The target is a bacterial DUF1698 domain-containing protein.

Target sequence: QAQLEAKLEKGHGDLDRWRGALDALPALQPSDIDLVNGLRLDCDCDDDTRAQMRQALMGLSPWRKGPFDLFGVHVDTEWHSDWEWSRVAPHLDLKGKRVLDVGCGNGYYQWRMLGAGADMVIGVDPNWLFFCQFQAVQRYLPELPAWHLPF

Starting minibinder sequence: MFDIILSVESIQTENGKYAFEIIATQWDGPDKTSKVVNMSEEYDTEEEMEAAKAEYEAEFEALAN

Predicted complex (target, then binder):
């Protein structure tokens, strides 16, 4: 804990920028959630709110793992984690299971594992950008049992 | 505590090339099993593979360092 707090206190321009992007995300509650066929959150929102969402998500670039569909904003990514998931998921017996994902990236797999029936998922990845990208999604799904540890 | 652990490991393929694998370790009671659940494309050199693996894992640069 003391070591983590010291890391946060040192600060750096990129972390401040990413935290600012998180703060810029609009307050929304999803009315439709799909973690089974992809990673999609939706609600009825106007164009100004969608533009606010897009701008904030751009502040968390680069998005390497995904894609994500967040309230009408498609986050395209360098890795096709959805294609990879289709190859991985059949080999996992996830229903009712507690999962640790070492090197979890921004948590794409964690959300998909919950969609496949996992009881909880903890991801470990020391990358602070990925931590912030995970938080950007988690804030809209606060009751789901997925956590990211930045170690 | 955990029933399933996912991890990423480097390998050298039978062709003498390089890849990284996603390994699922699962427990059935006291018995654990590990199996490859996905593999990267093959790379001609270890250096290329490790770079791709690092991008896949998004190698962490420490705060303020």

All structures and binding effects described here are computed by a prediction model, not measured at the bench.

The first mutant combines Gln26Glu, Ala52Leu and Tyr56Gln, and is predicted to destabilize the complex relative to the starting design. In that design, Tyr56 rests against target Lys65, Trp79 and Glu84 and hydrogen bonds to Glu84, while Gln26 bonds to the backbone of target His91. The mutant cannot be placed reliably, so the missing aromatic ring is only one plausible cause. The starting design remains the template, the best design so far on which each new mutant is built.

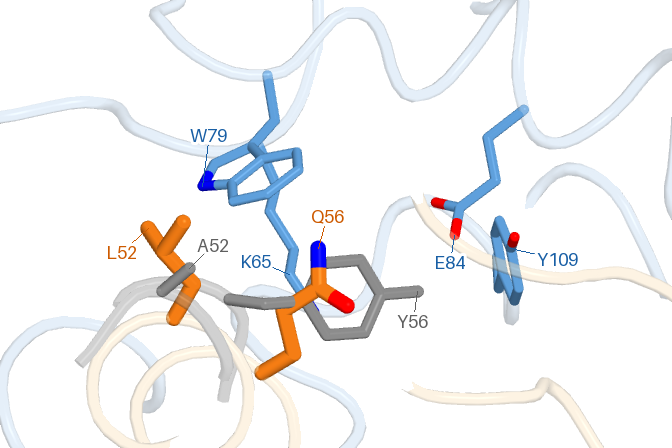
Tyr56Gln and Ala52Leu are overlaid on the template's pose, with old side chains gray, new ones orange, and target Lys65, Trp79, Glu84 and Tyr109 blue. Each close-up shows one of several predicted models, with close polar atoms joined by dashes; the text goes by what most predictions agree on, which may be fewer bonds.

Leu6Pro, Ser7Thr and Lys35Phe together are predicted to diminish binding. Leu6, in the binder's first strand, forms backbone hydrogen bonds with target Leu100 and Val102, and Lys35 bonds to the backbone of target His91. No dependable arrangement emerges for the mutant. Proline lacks the amide hydrogen used in strand pairing, which makes it a likely culprit.

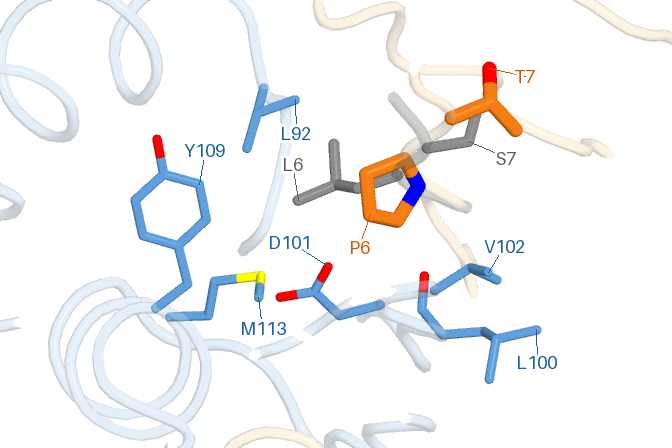
Leu6Pro and Ser7Thr are overlaid on the template's pose near target Leu100, Val102 and Met113.

A mutant carrying Ile4Lys, Ser7Val and Leu63Lys is predicted to destabilize the complex. Ile4 pairs with the target's strand and nestles against target Leu94, Lys97 and Val99, whereas Ser7 and Leu63 make little or no contact. The new contacts are uncertain, but a charge in Ile4's largely nonpolar surroundings would probably be costly.

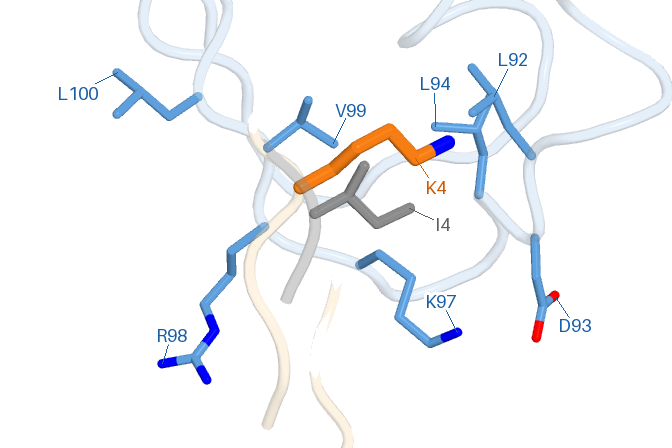
Ile4Lys is superimposed on the template beside target Leu94, Lys97 and Val99.

With Ile4Leu, Ile22Met and Val37Arg, binding is predicted to diminish. Val37, on the third strand, lies against target Val88 and His91, where a long, charged arginine may fit poorly. Leucine keeps position 4 hydrophobic but changes its branching. Without a trustworthy model of the mutant complex, these explanations remain tentative.

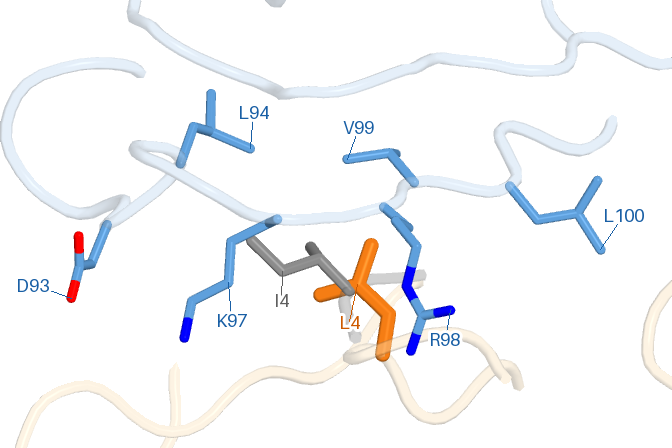
Ile4Leu is shown with target Leu94, Lys97, Arg98 and Val99.

Ala58Val and Glu59Asp, in the loop after the binder's helix, leave predicted binding about the same. Valine keeps alanine's contact with target Phe130 but loses the backbone hydrogen bond to target Asn127, and Asp59 finds no steady partner. Elsewhere, Gln26 gains a bond to the target backbone as Lys35 loses its own. These shifts may offset one another, and the template stays.

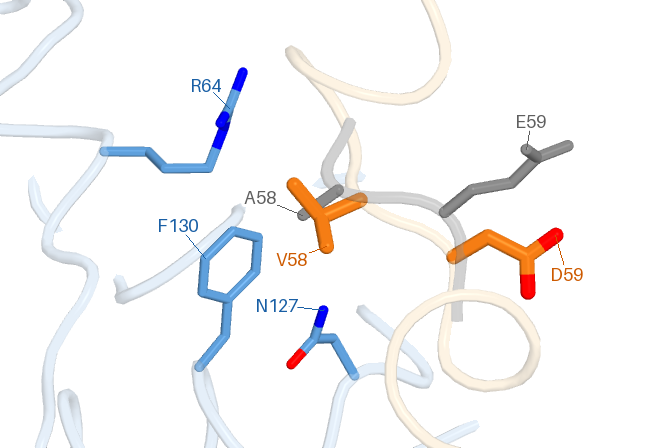
Ala58Val and Glu59Asp appear with target Arg64, Asn127 and Phe130.

Pairing Met1Gly with Asn38Phe is predicted to destabilize the complex. Met1 bonds to target Arg98 through its backbone, which glycine could also do. Asn38 hydrogen bonds to target Glu84 and Arg87, which a phenylalanine side chain cannot. That points toward position 38, though the mutant's placement is too uncertain to confirm it.

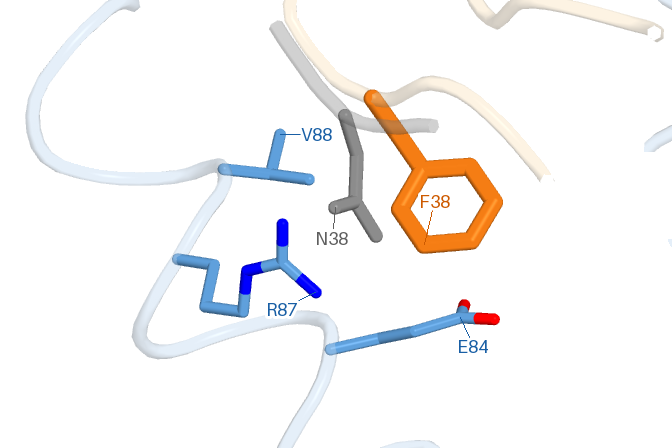
Asn38Phe is shown beside target Glu84, Arg87 and Val88.

The combination of Phe2Lys, Ile5Val and Tyr56Phe is predicted to diminish binding. In the template, Phe2 covers target Arg98, Val99, Leu100 and Ile122, and Ile5 leans on target Leu100. The mutant, which has no clear docking position, gives up hydrophobic surface at both sites, along with the Tyr56 hydroxyl that can bond to target Glu84. Any of these losses could matter.

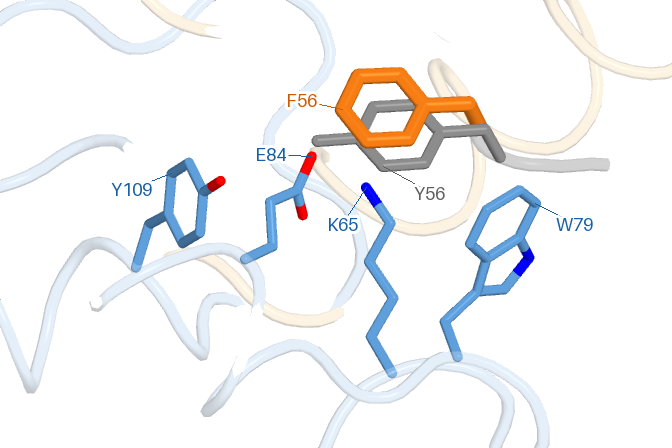
Tyr56Phe is overlaid on the template's pose near target Lys65, Trp79 and Glu84.

Ala58Asp alone is predicted to leave the complex about as stable as before. Alanine's backbone bond to target Asn127 and its packing against target Phe130 give way to glancing contacts, suggesting that neither is essential here. The replacement is not kept.

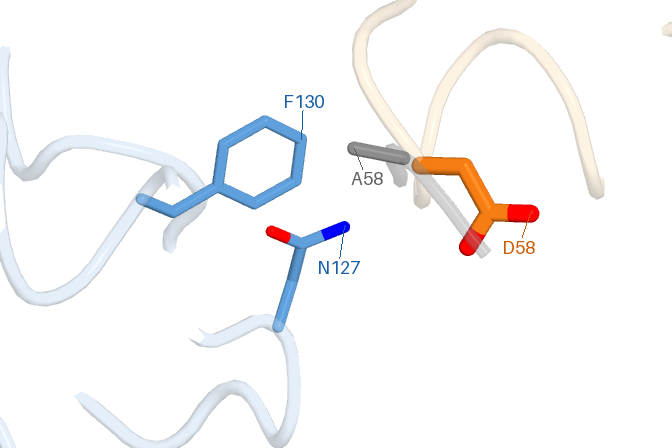
Ala58Asp is shown with target Asn127 and Phe130.

Met49Ala, Ala58Asp and Glu59Arg together are predicted to boost binding. Asp58 now forms a salt bridge with target Arg64 while packing against target Phe130. Arg59 settles on target Pro126, where glutamate only grazed neighboring Asn127, and position 49 makes no steady contact either way. Since Ala58Asp was neutral alone, the gain seems to require at least one of its companions. This mutant becomes the template.

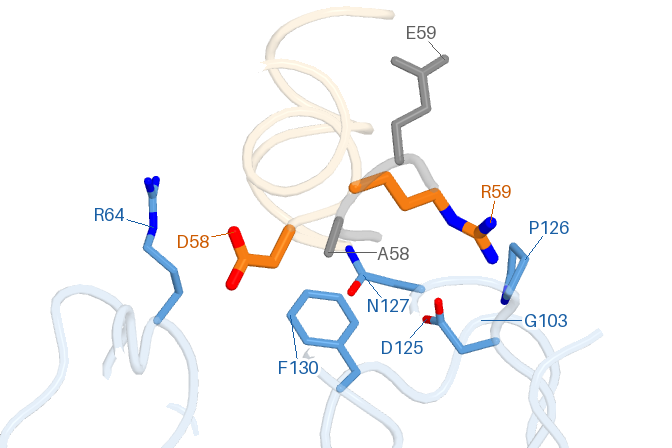
Ala58Asp and Glu59Arg appear among target Arg64, Asp125, Pro126 and Phe130.

Ile5Tyr, Lys35Tyr and Asp58Ala are predicted to destabilize the complex severely. Alanine cannot keep the salt bridge to target Arg64, and bulky rings replace the side chains that met target Leu100 and His91. The mutant has no reliable placement. Because the starting design docks with Ala58, the tyrosines probably share the blame.

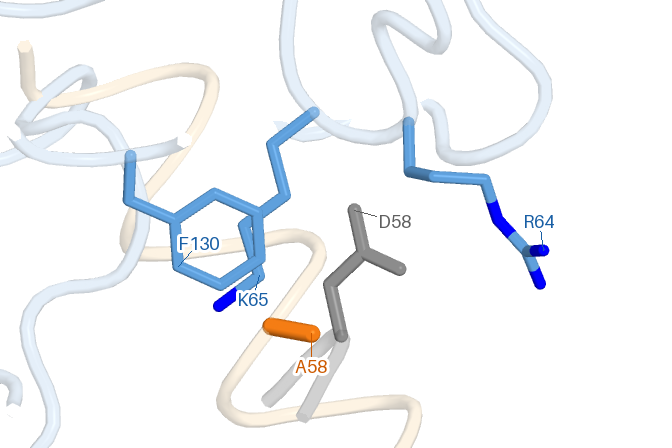
Asp58Ala is superimposed on the template near target Arg64, Lys65 and Phe130.

Met1Gly with Glu57Leu is predicted to stabilize the complex. Gly1 preserves the backbone bond to target Arg98, which supports the earlier suspicion of Asn38Phe. At the helix end, Leu57 only brushes target Lys65, Gly103 and Phe130, much as glutamate did, so the contacts do not clearly explain the gain. Removing a negative charge near target Asp125 may help. Both replacements join the template.

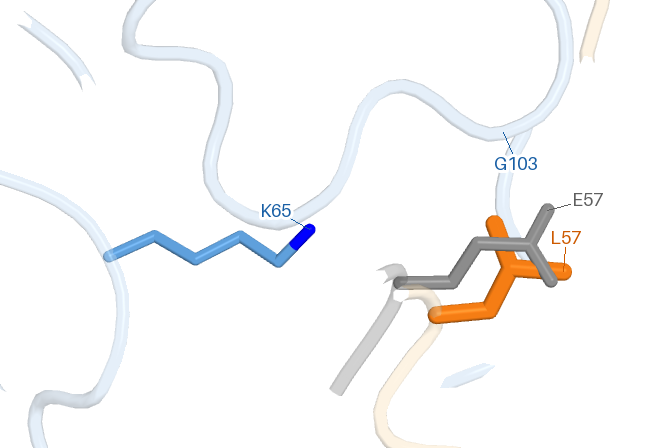
Glu57Leu is shown beside target Lys65 and Gly103.

Introducing Asp3Trp, Val8Ile and Leu57Tyr is predicted to diminish binding sharply. Asp3 holds target Arg98 through both hydrogen bonds and a salt bridge, while Val8 and Leu57 touch the target only lightly. The new interface is unresolved, but tryptophan cannot supply that charge pairing, and the other enlarged side chains may add crowding.

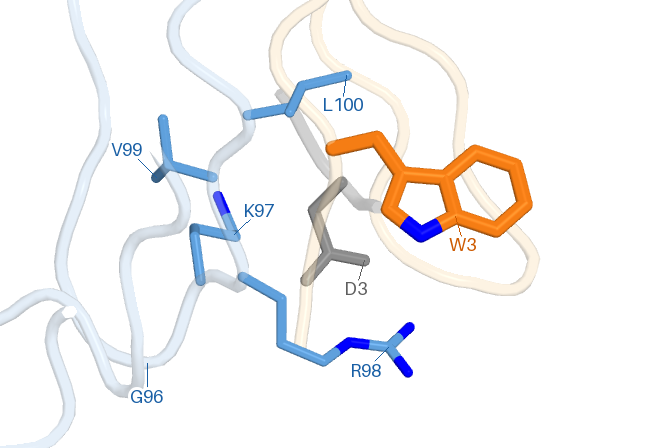
Asp3Trp is overlaid on the template's pose beside target Lys97, Arg98 and Val99.

Gln26Met plus Asn65Leu is predicted to destabilize the complex greatly. In this template, Gln26 merely skims target Asp93, and the binder's terminal Asn65 has no steady partner. Both replacements trade a polar amide for a hydrophobic group. The mutant cannot be docked with confidence, and the old contacts do not explain so large a loss.

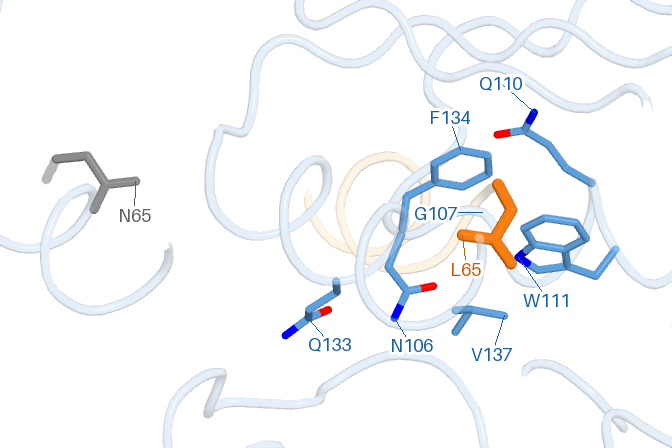
Asn65Leu is superimposed on the template near target Gln110, Trp111 and Phe134.

The single replacement Glu55Asp is predicted to boost binding. Glu55, in the helix, sits close to the like charge of target Glu78. Aspartate, shorter by one methylene, forms a salt bridge and a backbone hydrogen bond with target Arg64, and elsewhere Asn38 gains a bond to target Arg87. The charge is unchanged, so the benefit probably comes from where the shorter side chain holds it. Asp55 is carried forward.

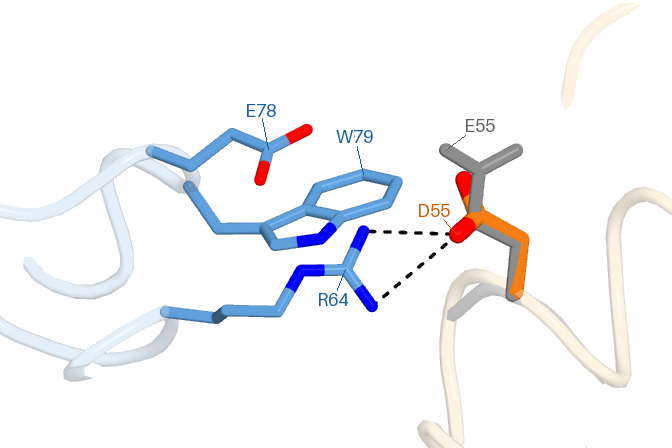
Glu55Asp is shown with target Arg64, Glu78 and Trp79.

For Gly1Tyr, Asn38Asp and Ala62Leu, the prediction is greatly diminished binding. Tyr1 rests on target Arg98 but loses the backbone bond to it. Asp38 exchanges hydrogen bonds to target Glu84 and Arg87 for a salt bridge with Arg87, and Leu62 trades packing on target Asn127 for a faint touch on Pro126. A new salt bridge thus guarantees nothing, perhaps because this one brings a negative charge near target Glu84.

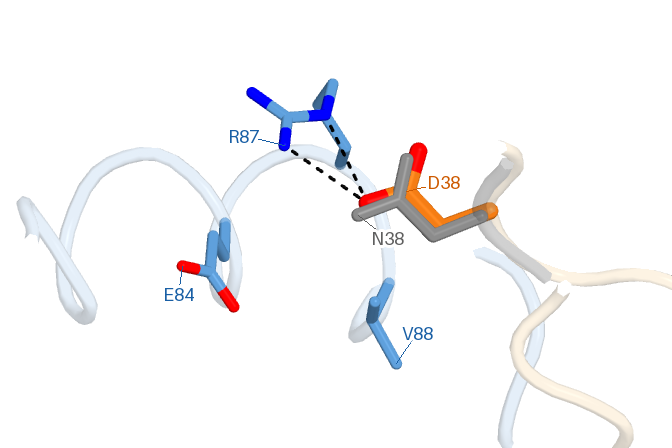
Asn38Asp appears beside target Glu84, Arg87 and Val88.

Pro30Asp, Ser34Pro and Tyr56Trp are predicted to destabilize the complex markedly. Of the original residues, only Tyr56 steadily contacts the target, and the mutant yields no credible bound arrangement. Tryptophan may fail to reproduce tyrosine's fit against target Trp79 and Glu84, while proline could distort the binder's third strand.

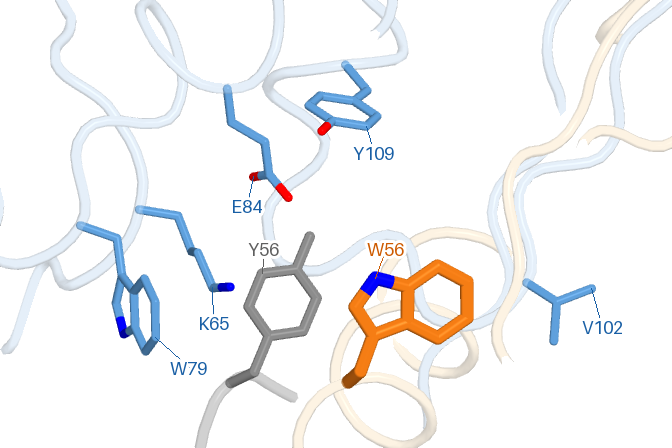
Tyr56Trp is overlaid on the template's pose among target Lys65, Trp79, Glu84 and Tyr109.

A mutant with Ser7Thr, Met39Gln and Phe60Asp is predicted to stabilize the complex. Thr7 packs against target Val102, which serine hardly reached, and its branched side chain generally suits a strand. Positions 39 and 60 have no steady target contact before or after, so polar residues there may simply suit the solvent. Asp3 and Leu6 lose packing on target Arg98 and Leu92, respectively. No replacement can be credited alone, and all three enter the template.

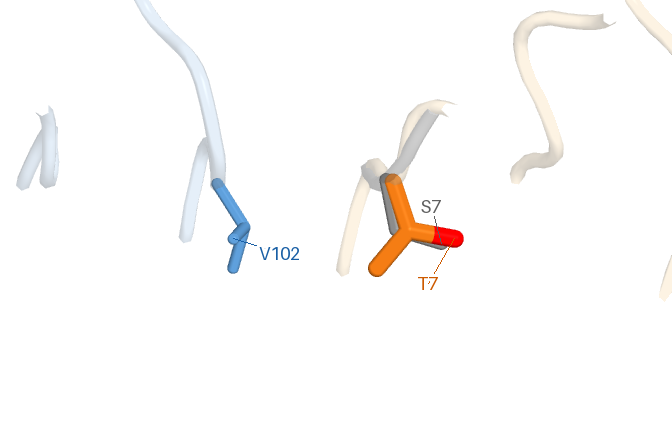
Ser7Thr is shown next to target Val102.

Asp3Ser, Leu6Gln and Asn38His are predicted to diminish binding steeply. Serine removes the charge that pairs with target Arg98, glutamine puts a polar group where leucine met target Met113, and histidine alters the side chain that bonded to target Arg87. Each is a plausible cost, although the mutant's own contacts cannot be established.

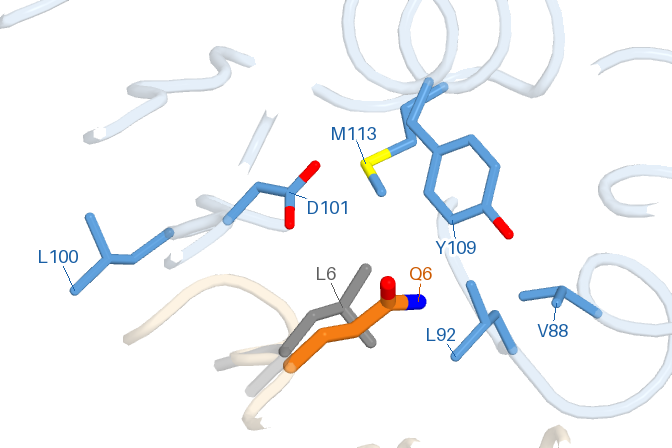
Leu6Gln is superimposed on the template near target Leu100, Asp101 and Met113.

Together, Gln26Tyr, Val37Phe and Tyr56Leu are predicted to destabilize the complex substantially. Leucine lacks the ring and hydroxyl that Tyr56 presents to target Trp79 and Glu84, and phenylalanine may be too large for Val37's place against target Val88 and His91. Gln26 makes only light contacts in the template. No convincing pose is found, and the replacements are dropped.

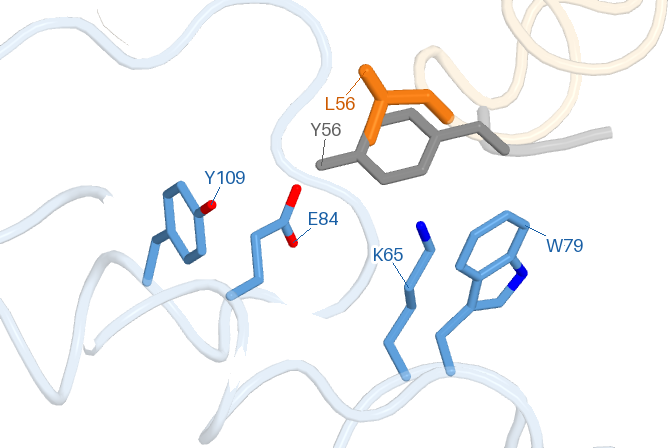
Tyr56Leu is overlaid on the template's pose beside target Lys65, Trp79 and Glu84.

The best design overall carries Met1Gly, Ser7Thr, Met39Gln, Met49Ala, Glu55Asp, Glu57Leu, Ala58Asp, Glu59Arg and Phe60Asp. It is predicted to bind far better than the starting design, and its interface is modelled with confidence.

Final sequence: GFDIILTVESIQTENGKYAFEIIATQWDGPDKTSKVVNQSEEYDTEEEAEAAKADYLDRDEALAN

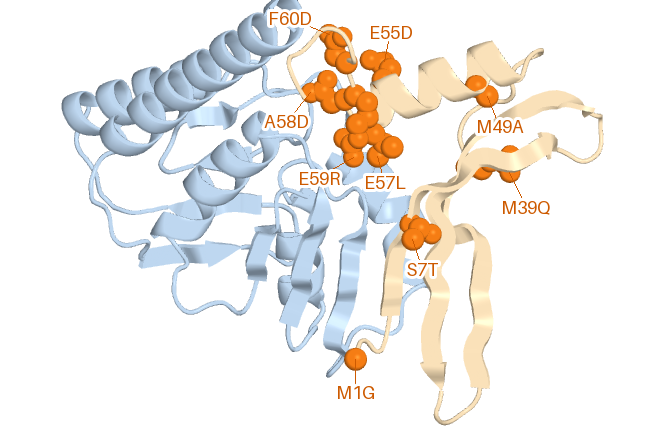
The final complex shows the target in pale blue and the binder in pale orange, with side chains that differ from the start as orange spheres.

The predictions favor a binder whose first strand pairs with the target backbone from Arg98 to Val102. Along this stretch they favor hydrophobic Phe2, Ile4, Ile5 and Leu6, an acidic Asp3 for target Arg98, and Thr7 against target Val102. Glycine suffices at position 1. On the third strand, they favor Lys35 and a compact Val37 beside target His91, and a neutral, hydrogen-bonding Asn38 near target Glu84 and Arg87.

In the helix and following loop, the preferred residues are Tyr56, with its ring and hydroxyl facing target Trp79 and Glu84, and short acidic side chains at 55 and 58 around target Arg64. Leu57 lies against target Gly103 in the final model, and Arg59 forms a salt bridge with target Asp125.

The predictions disfavor proline in the strands, polar or charged substitutes for the hydrophobic anchors, bulky groups at positions 35 and 37, and every tested substitute for Asp3, Gln26, Asn38 or Tyr56. Most of these preferences are inferred from replacements made in groups, and only the gain from Glu55Asp is isolated by a mutant of its own.